Designing an antibody against 6-carboxy-5,6,7,8-tetrahydropterin synthase

A proline sits in a loop just past the end of a helix in 6-carboxy-5,6,7,8-tetrahydropterin synthase from Planctomycetota, and both chains of the starting antibody Fv reach it. Nothing here comes from experiment: every structure and every effect on binding is a computed prediction.

Target sequence: MNISEKFEFAATHTLWNSKFTPEKNFELFGKCANPTGHGHNYVIEVVLNVPADYPWPGIGAIEKIIDENFISLVDHKNLNLDVPDFKTLNPTVENIAVVAWRKLTPALAPGLLDRINVWETDKTYCSYNGS

Starting antibody: VH: EVQLVESGGGLIQPGGSLRLSCAASGLIFYVAVMSWVRQAPGKGLEWVSVINIFGIAQYADSVKGRFTISRDNSKNTLYLQMNSLRAEDTAVYYCARDGMNKSSWGQGTLVTVSS VL: DIQMTQSPSSLSASVGDRVTITCQASQDIFFLLNWYQQKPGKAPKLLIYDEYNLHTGVPSRFSGSGSGTDFTFTISSLQPEDIATYYCQQLNSDSRTFGQGTRLEIK

Backbone model:
């Protein structure tokens, strides 16, 4: 059985590849290549594998785990500067989903985390399940 | 302050069984991933087992089928049932909160498996 | 299981020296690596989590670096109280494996 919950966080980022010219970076990343940064209100959905017959420990337990292990690390932050995971990764919606997966997996192990969905805008999202 | 207190260690003959307990305080136990880690005399740390907040577990290959980790969230207690004990299971067994920045360890309880 | 290879197995250095310990994972573990200190007769103590984050109360002379498969633990200026055995642990898989340990002594 899958159960999920959505969380919101606000963060700024810049998307950039130092191997490309400024013109190429702007072509690839658009407004997100602004060197002063760009902000989004993200939505993250955490999807869990729970046994149908297992006693649910309550939604507050799940919210606390997700807050302590991911939301508090990214909310109201500059992803490039304040989140070391993005030192070597552009903080794209895809890489935010991957980082969320990696940070939550130890806190929900073994076998509880099914999928991470991240929305950067109403139109743009990524779904990631570890593969 | 997190405190983890192991008990139930002792001397047992090969083939015997023991149940270890770990009493936890100073944490919200039911949101914690918990583990057992052992250390044979003069040796390094060896992970034994981990249990999630729903009681689903994973085991090291060396103990699979012989050891069972469990938790009682109403008593804030972690358990390790050890069956078919072997001499190579002789170690100090640590109870630990498994997790990134919240890792905490008990003092350990000695299990000696000897004729 | 992910194998963790830690080196050296033992190390002797003088007070004030820079000390480096390495840990190599058999596959990519990203940043999911903890460093522990264990003094004789004591339980292990978390020093560094997520590869580079200092645990609360840990002195700034301790640091971690690396990513992927190759990780380095550094003591920038060795102190007498740093005599211990140091372990890495990966948390990328359910099996939570440790390195073999590095015993640190002061000359």
């Amino acid at each position: 059985m899958n159960i999920s919950e959505k969380f919101e966080f606000a963060a700024t980022h810049t998307l950039w590849n130092s191997k490309f010219t400024p013109e190429k970076n702007f072509e690839l990343f658009g407004k997100c290549a602004n060197p002063t940064g760009h902000g989004h209100n993200y939505v993250i959905e955490v999807v869990l594998n729970v046994p149908a017959d297992y006693p649910w420990p309550g939604i507050g337990a799940i919210e606390k785990i997700i807050d302590e292990n991911f939301i508090s690390l990214v909310d109201h932050k500059n992803l490039n500067l304040d989140v070391p995971d993005f030192k070597t990764l552009n903080p794209t919606v895809e890489n935010i989903a991957v980082v969320a997966w990696r940070k939550l997996t130890p806190a929900l192990a073994p076998g509880l985390l099914d999928r991470i969905n991240v929305w950067e805008t109403d139109k743009t999202y990524c779904s990631y399940n570890g593969s | 302050e997190v405190q983890l207190v192991e008990s139930g260690g002792g001397l047992i003959q090969p083939g015997g069984s023991l149940r270890l307990s770990c009493a936890a305080s100073g944490l919200i136990f039911y949101v914690a991933v918990m583990s057992w880690v052992r250390q044979a005399p003069g040796k390094g740390l060896e992970w034994v087992s981990v249990i999630n907040i729903f009681g689903i577990a994973q085991y090291a290959d060396s103990v699979k089928g012989r050891f069972t980790i469990s938790r009682d969230n109403s008593k804030n207690t972690l358990y390790l049932q050890m069956n078919s004990l072997r001499a190579e299971d002789t170690a100090v067994y640590y109870c630990a909160r498994d997790g990134m920045n919240k890792s905490s360890w008990g003092q350990g309880t000695l299990v000696t498996v000897s004729s | 299981d992910i194998q963790m290879t830690q080196s050296p197995s033992s190390l002797s250095a003088s007070v004030g020296d820079r000390v480096t310990i390495t840990c190599q994972a058999s596959q990519d573990i990203f940043f999911l690596l903890n460093w522990y200190q264990q003094k004789p007769g004591k339980a292990p103590k978390l020093l560094i989590y997520d590869e580079y984050n200092l645990h609360t109360g840990v002195p700034s002379r301790f640091s971690g670096s690396g990513s992927g498969t190759d990780f380095t633990f550094t003591i920038s200026s060795l102190q007498p109280e740093d005599i211990a055995t140091y372990y890495c642990q990966q948390l990328n898989s359910d099996s939570r494996t440790f390195g073999q340990g590095t015993r640190l002594e002061i000359k």

H: and L: mark the antibody's heavy and light chains, numbered sequentially, and unprefixed residues are the target's. The proline is Pro110, and the helix before it carries Arg102, Lys103 and Pro106. Each round is compared with the working design, the best so far.

Round 1 combines H:F54W with L:L91Y, and the variant is predicted to bind much more weakly. H:Phe54 in CDR-H2 lies against Val50, Tyr54 and Leu112, while L:Leu91 in CDR-L3 rests on Pro106. Both replacements are bulkier, so crowding is plausible, but the variant has no reliable pose to inspect.

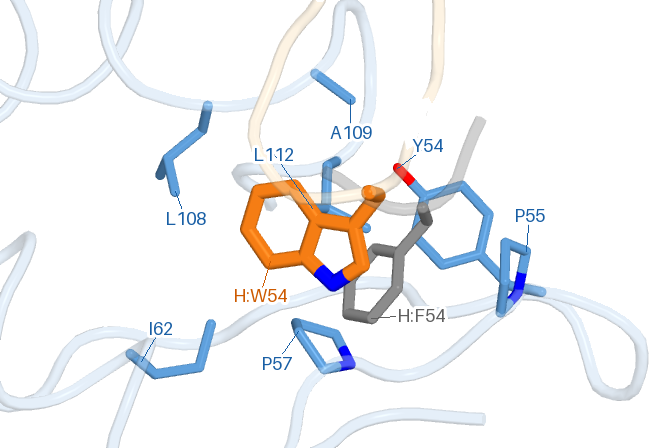
H:F54W near Tyr54, Pro57 and Leu112, with the old side chain gray, the new one orange and target residues blue. Throughout, dashed lines are the polar contacts of just the one model drawn; the description keeps to bonds found in a majority of the models.

Round 2 tries H:I28L and L:R96N, giving weaker predicted binding. In CDR-H1, leucine touches Lys64 just as isoleucine does. In CDR-L3, L:Arg96 hydrogen-bonds to the Pro106 backbone, whereas the shorter asparagine finds no lasting partner. Nearby contacts with Pro106 and Pro110 also go, suggesting that the loop loosens, though neither mutation is tested alone.

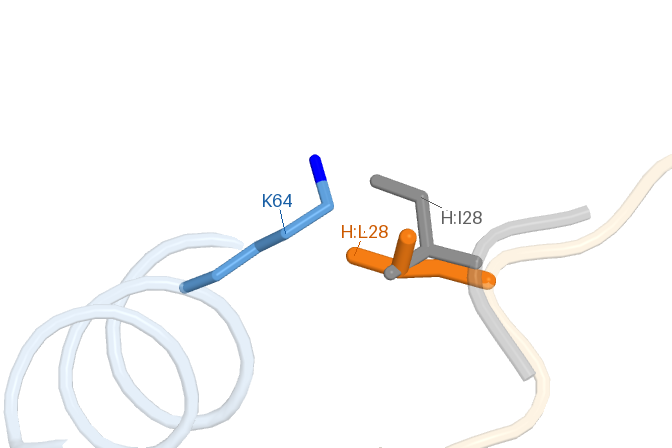
H:I28L beside Lys64.

With L:F30Q in round 3, predicted binding is about unchanged. This CDR-L1 residue trades packing against Arg102 for hydrogen bonds to Tyr128 and the Gly130 backbone. New hydrogen bonds need not bring a gain, since polar groups must give up water to form them. The phenylalanine stays.

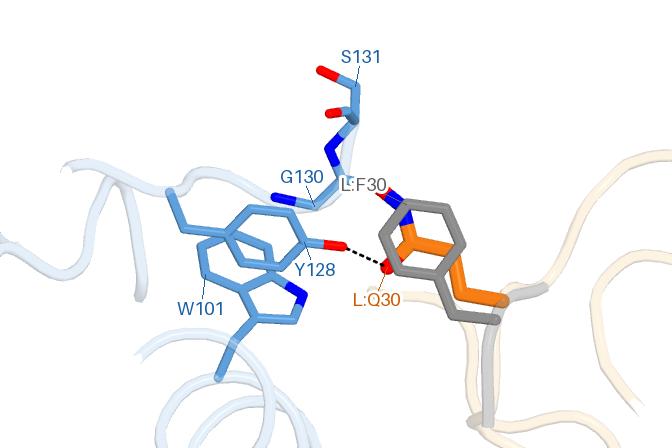
L:F30Q near Trp101, Tyr128 and Gly130, with the old binder laid onto the new pose.

Round 4 pairs H:F54W with L:Y52F and is predicted to bind more weakly. The tryptophan keeps the phenylalanine's partners and adds Pro51, Trp56 and Pro57. In CDR-L2, position 52 still meets Pro84 without its hydroxyl. These contacts do not explain the decline, but they show that touching more of the target is no guarantee of improvement.

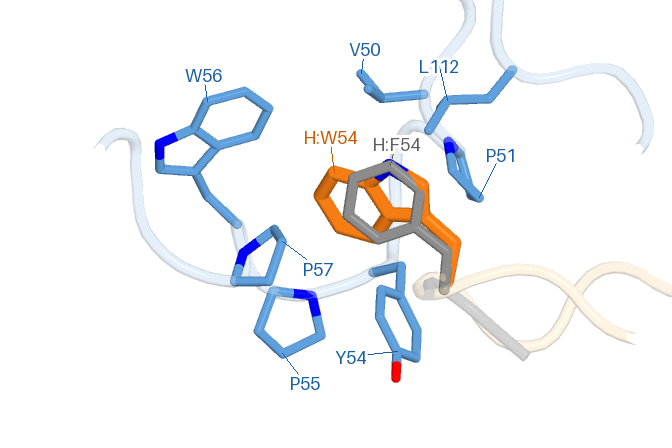
H:F54W among Val50, Pro51, Tyr54, Trp56, Pro57 and Leu112.

In round 5, H:F54V and H:M100R yield a variant predicted to bind more tightly. The compact valine gives up Val50, keeps Tyr54 and Leu112, and gains Pro51 and Trp56. In CDR-H3, methionine's packing on Pro106 gives way to an arginine that hydrogen-bonds to Asn69 and lies against Lys103, despite their shared positive charge. L:Tyr52 also gains a hydrogen bond to Asp85. The credit cannot be divided here, and both mutations enter the working design.

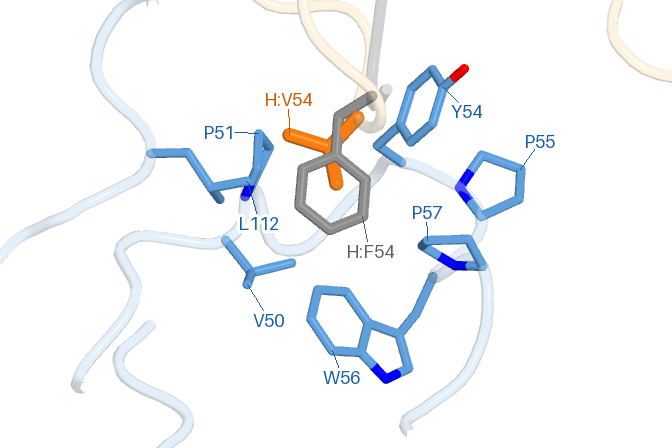
H:F54V with Val50, Pro51, Tyr54, Trp56 and Leu112.

Round 6 introduces H:K102R and L:R96Y, and predicted binding is much weaker. Arginine preserves the salt bridge that H:Lys102 in CDR-H3 makes with Glu68. The tyrosine loses the hydrogen bond to the Pro106 backbone and only grazes Ala109, while contacts with Lys64, Arg102 and Ala107 disappear elsewhere. Either mutation could be responsible.

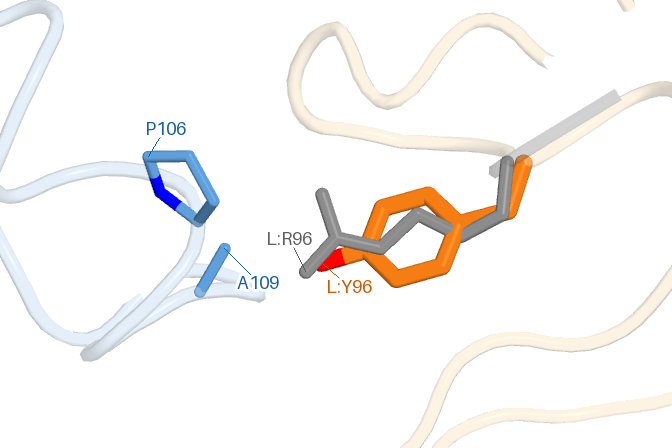
L:R96Y near Pro106 and Ala109.

L:R96F alone, in round 7, makes little difference to predicted binding and is not kept. The bond to Pro106 goes again, but the ring settles against Ala109, and L:Asp94 gains a hydrogen bond to the Gly111 backbone. The arginine's bond therefore seems replaceable, and its loss alone probably cannot explain rounds 2 and 6.

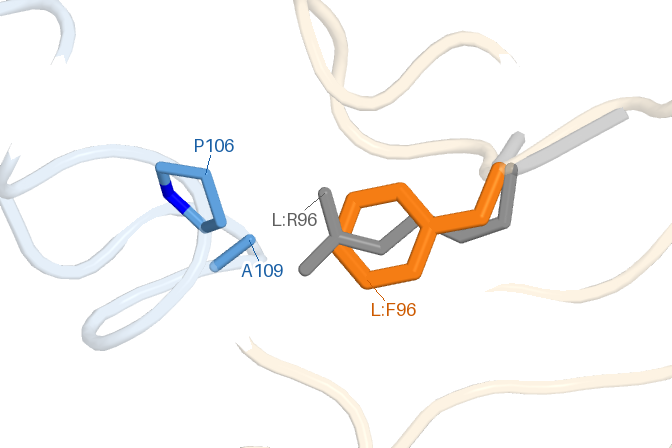
L:R96F near Pro106 and Ala109.

Round 8 makes H:N52T and H:G55S in CDR-H2, and the result is predicted to bind far more weakly. H:Asn52 fits against Ala109 and Pro110 and hydrogen-bonds to the proline's backbone, while H:Gly55 just brushes Tyr54. Threonine may be too short for that bond, or the turn may need glycine's flexibility. With no dependable pose, both ideas remain guesses.

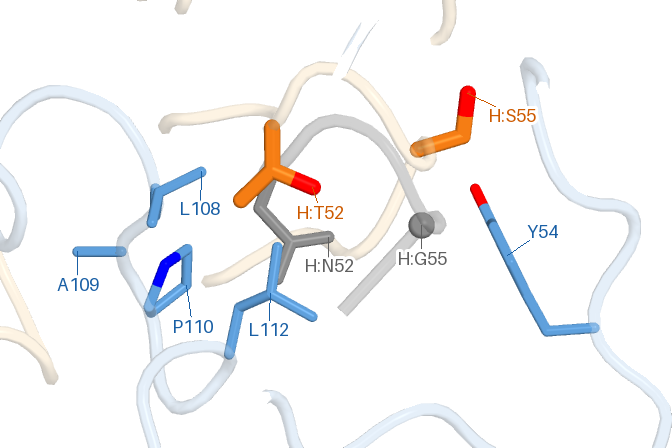
H:N52T and H:G55S near Tyr54, Ala109, Pro110 and Leu112.

Round 9 tests H:R100K, which is predicted to bind more weakly. Lysine keeps the charge, lies against Lys103 and Pro106, and hydrogen-bonds to the Lys103 backbone, but the bond to Asn69 is gone. Positive charge alone seems insufficient, and arginine's longer reach and broad guanidinium group may be what suits this spot.

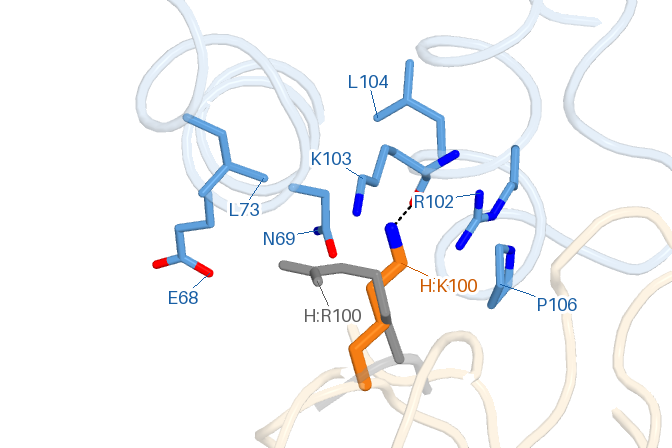
H:R100K near Asn69, Lys103 and Pro106.

Weaker binding is predicted for L:F31V with L:D94E in round 10. L:Phe31 in CDR-L1 covers Arg102 and Lys103, whose long carbon chains can support an aromatic ring, whereas valine only skims Asp85. In CDR-L3, aspartate sits against Pro110, but the longer glutamate hardly meets it. The L:Tyr52 bond to Asp85 is also lost, so several changes could contribute.

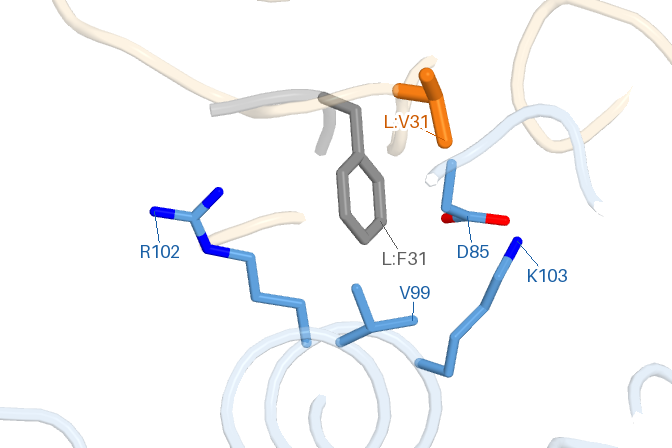
L:F31V near Asp85, Arg102 and Lys103.

Round 11 brings H:N52R and L:L91K, and the variant is expected to bind much more weakly. Long, charged side chains replace the asparagine at Pro110 and the leucine at Pro106, and no trustworthy pose emerges. These largely nonpolar surfaces probably offer a buried charge little compensation. Both positions have featured in earlier large losses, though always alongside another mutation.

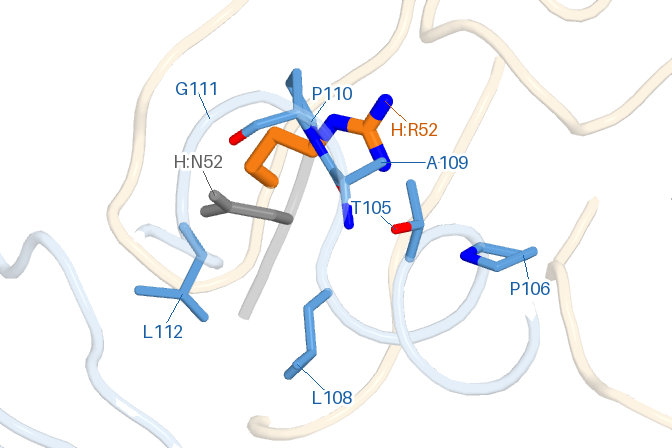
H:N52R near Ala109, Pro110 and Gly111, with the variant laid onto the earlier design's pose.

Round 12, with H:G99Q and L:S93D, is predicted to bind more tightly. In CDR-H3, a glycine that scarcely reaches Pro106 becomes a glutamine that rests on Ala107 and hydrogen-bonds to its backbone. In CDR-L3, a serine with no stable contact becomes an aspartate that meets Thr105 and Pro110 and hydrogen-bonds to the Gly111 backbone. Each puts an underused position to work, which may explain the gain, and the pair is carried forward.

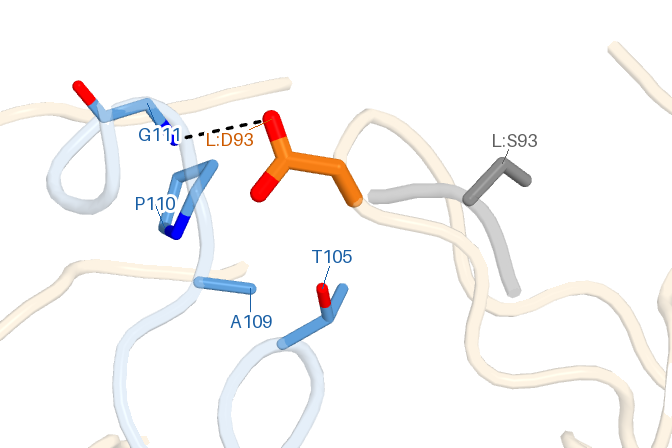
L:S93D with Thr105, Pro110 and Gly111.

Round 13 reverses a charge with H:R100E, and predicted binding weakens. Glutamate might seem a natural partner for Lys103, yet no salt bridge appears. It keeps only the contact with Pro106, losing Asn69, and neighbouring H:Gln99 loses its hydrogen bond to Ala107. What arginine provides apparently outweighs any repulsion from Lys103.

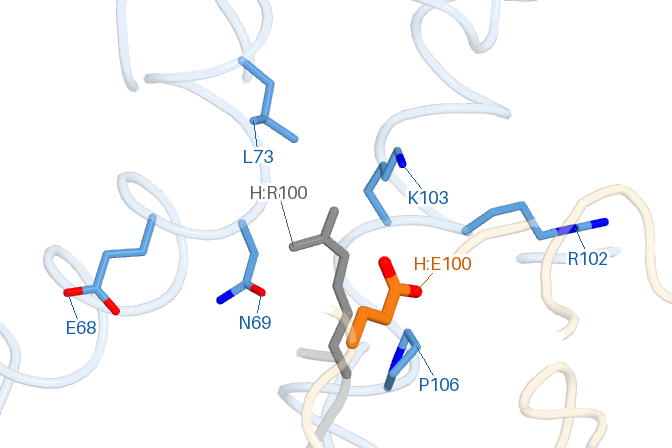
H:R100E near Asn69, Lys103 and Pro106.

For L:F30P in round 14, the prediction is tighter binding, and the mutation joins the working design. Proline keeps the phenylalanine's contact with Arg102 and adds Trp101 and Gly130. L:Phe31 exchanges its packing on Arg102 and Lys103 for a hydrogen bond from its backbone to Arg102, and L:Asp50 forms a salt bridge with Lys103. Since glutamine here made little difference, the benefit may come from proline's compact ring and its restraint of the loop.

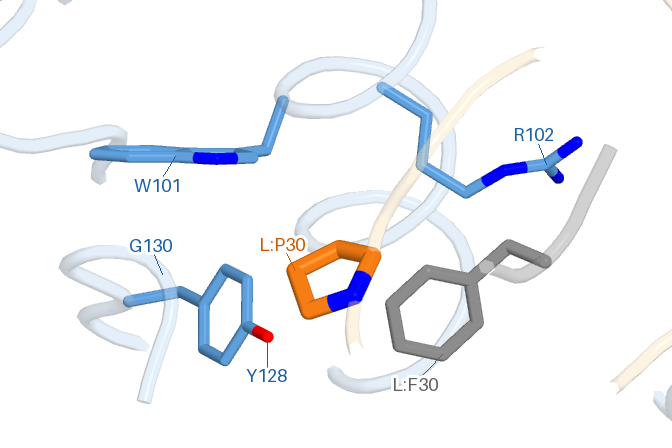
L:F30P near Trp101, Arg102 and Gly130, with the old binder laid onto the new pose.

Round 15 restores a starting residue with H:R100M and is predicted to bind more weakly. Methionine touches Asn69 and Ala107 but lacks arginine's hydrogen bond, and L:Pro30 loses Trp101 and Gly130. Of the residues tried at H:100, only arginine hydrogen-bonds to Asn69, which suggests that it contributed to the gain in round 5.

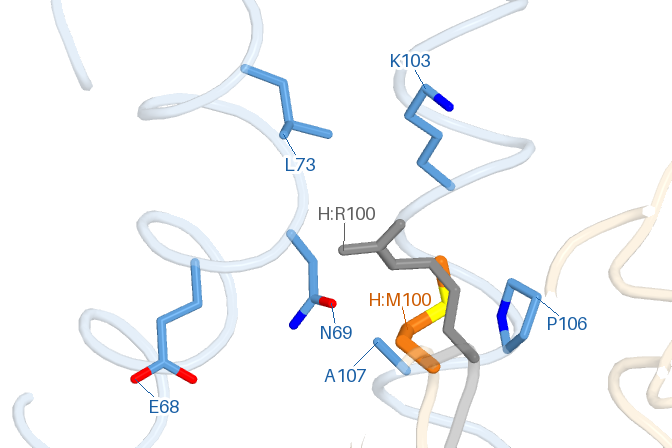
H:R100M near Asn69, Pro106 and Ala107.

The best design overall comes from round 14 and carries H:F54V, H:G99Q, H:M100R, L:F30P and L:S93D. It is predicted to bind far more tightly than the starting antibody, and its interface is modelled with confidence.

Final antibody: VH: EVQLVESGGGLIQPGGSLRLSCAASGLIFYVAVMSWVRQAPGKGLEWVSVINIVGIAQYADSVKGRFTISRDNSKNTLYLQMNSLRAEDTAVYYCARDQRNKSSWGQGTLVTVSS VL: DIQMTQSPSSLSASVGDRVTITCQASQDIPFLLNWYQQKPGKAPKLLIYDEYNLHTGVPSRFSGSGSGTDFTFTISSLQPEDIATYYCQQLNDDSRTFGQGTRLEIK

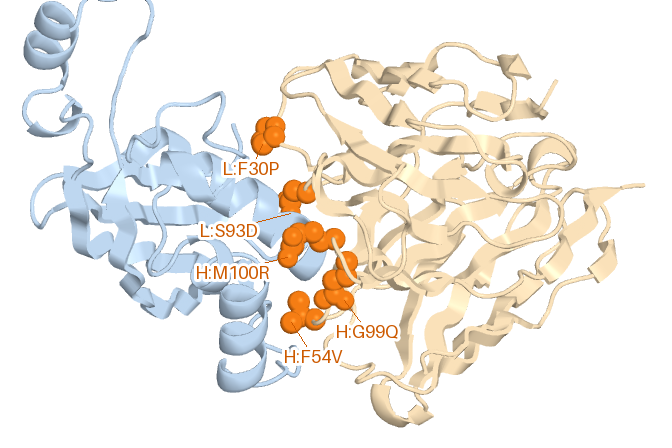
The final complex, with the target pale blue, the binder pale orange and side chains that differ from the start as orange spheres.

The predictions favor a binder that fits closely around Pro106 and Pro110 and hydrogen-bonds to the exposed backbone nearby. H:Asn52 at Pro110 and L:Leu91 at Pro106 look worth preserving, with polar H:Gln99 and L:Asp93 reaching Ala107 and Gly111, although all four are tested only in pairs. L:96 accepts arginine or phenylalanine. The clearest single preferences are arginine at H:100, reaching Asn69, and proline at L:30, against Trp101 and Arg102. The best design also sets a small hydrophobic residue at H:54 against Tyr54 and Leu112, keeps L:Phe31, and pairs opposite charges: H:Lys102 with Glu68, L:Asp50 with Lys103, and L:Glu51 with Arg102.

The predictions discourage lysine, glutamate or methionine at H:100. More tentatively, because the evidence comes from paired mutations, they argue against tryptophan at H:54, bulk or charge at L:91, asparagine or tyrosine at L:96, valine at L:31, glutamate at L:94, and disturbing H:Asn52 or H:Gly55.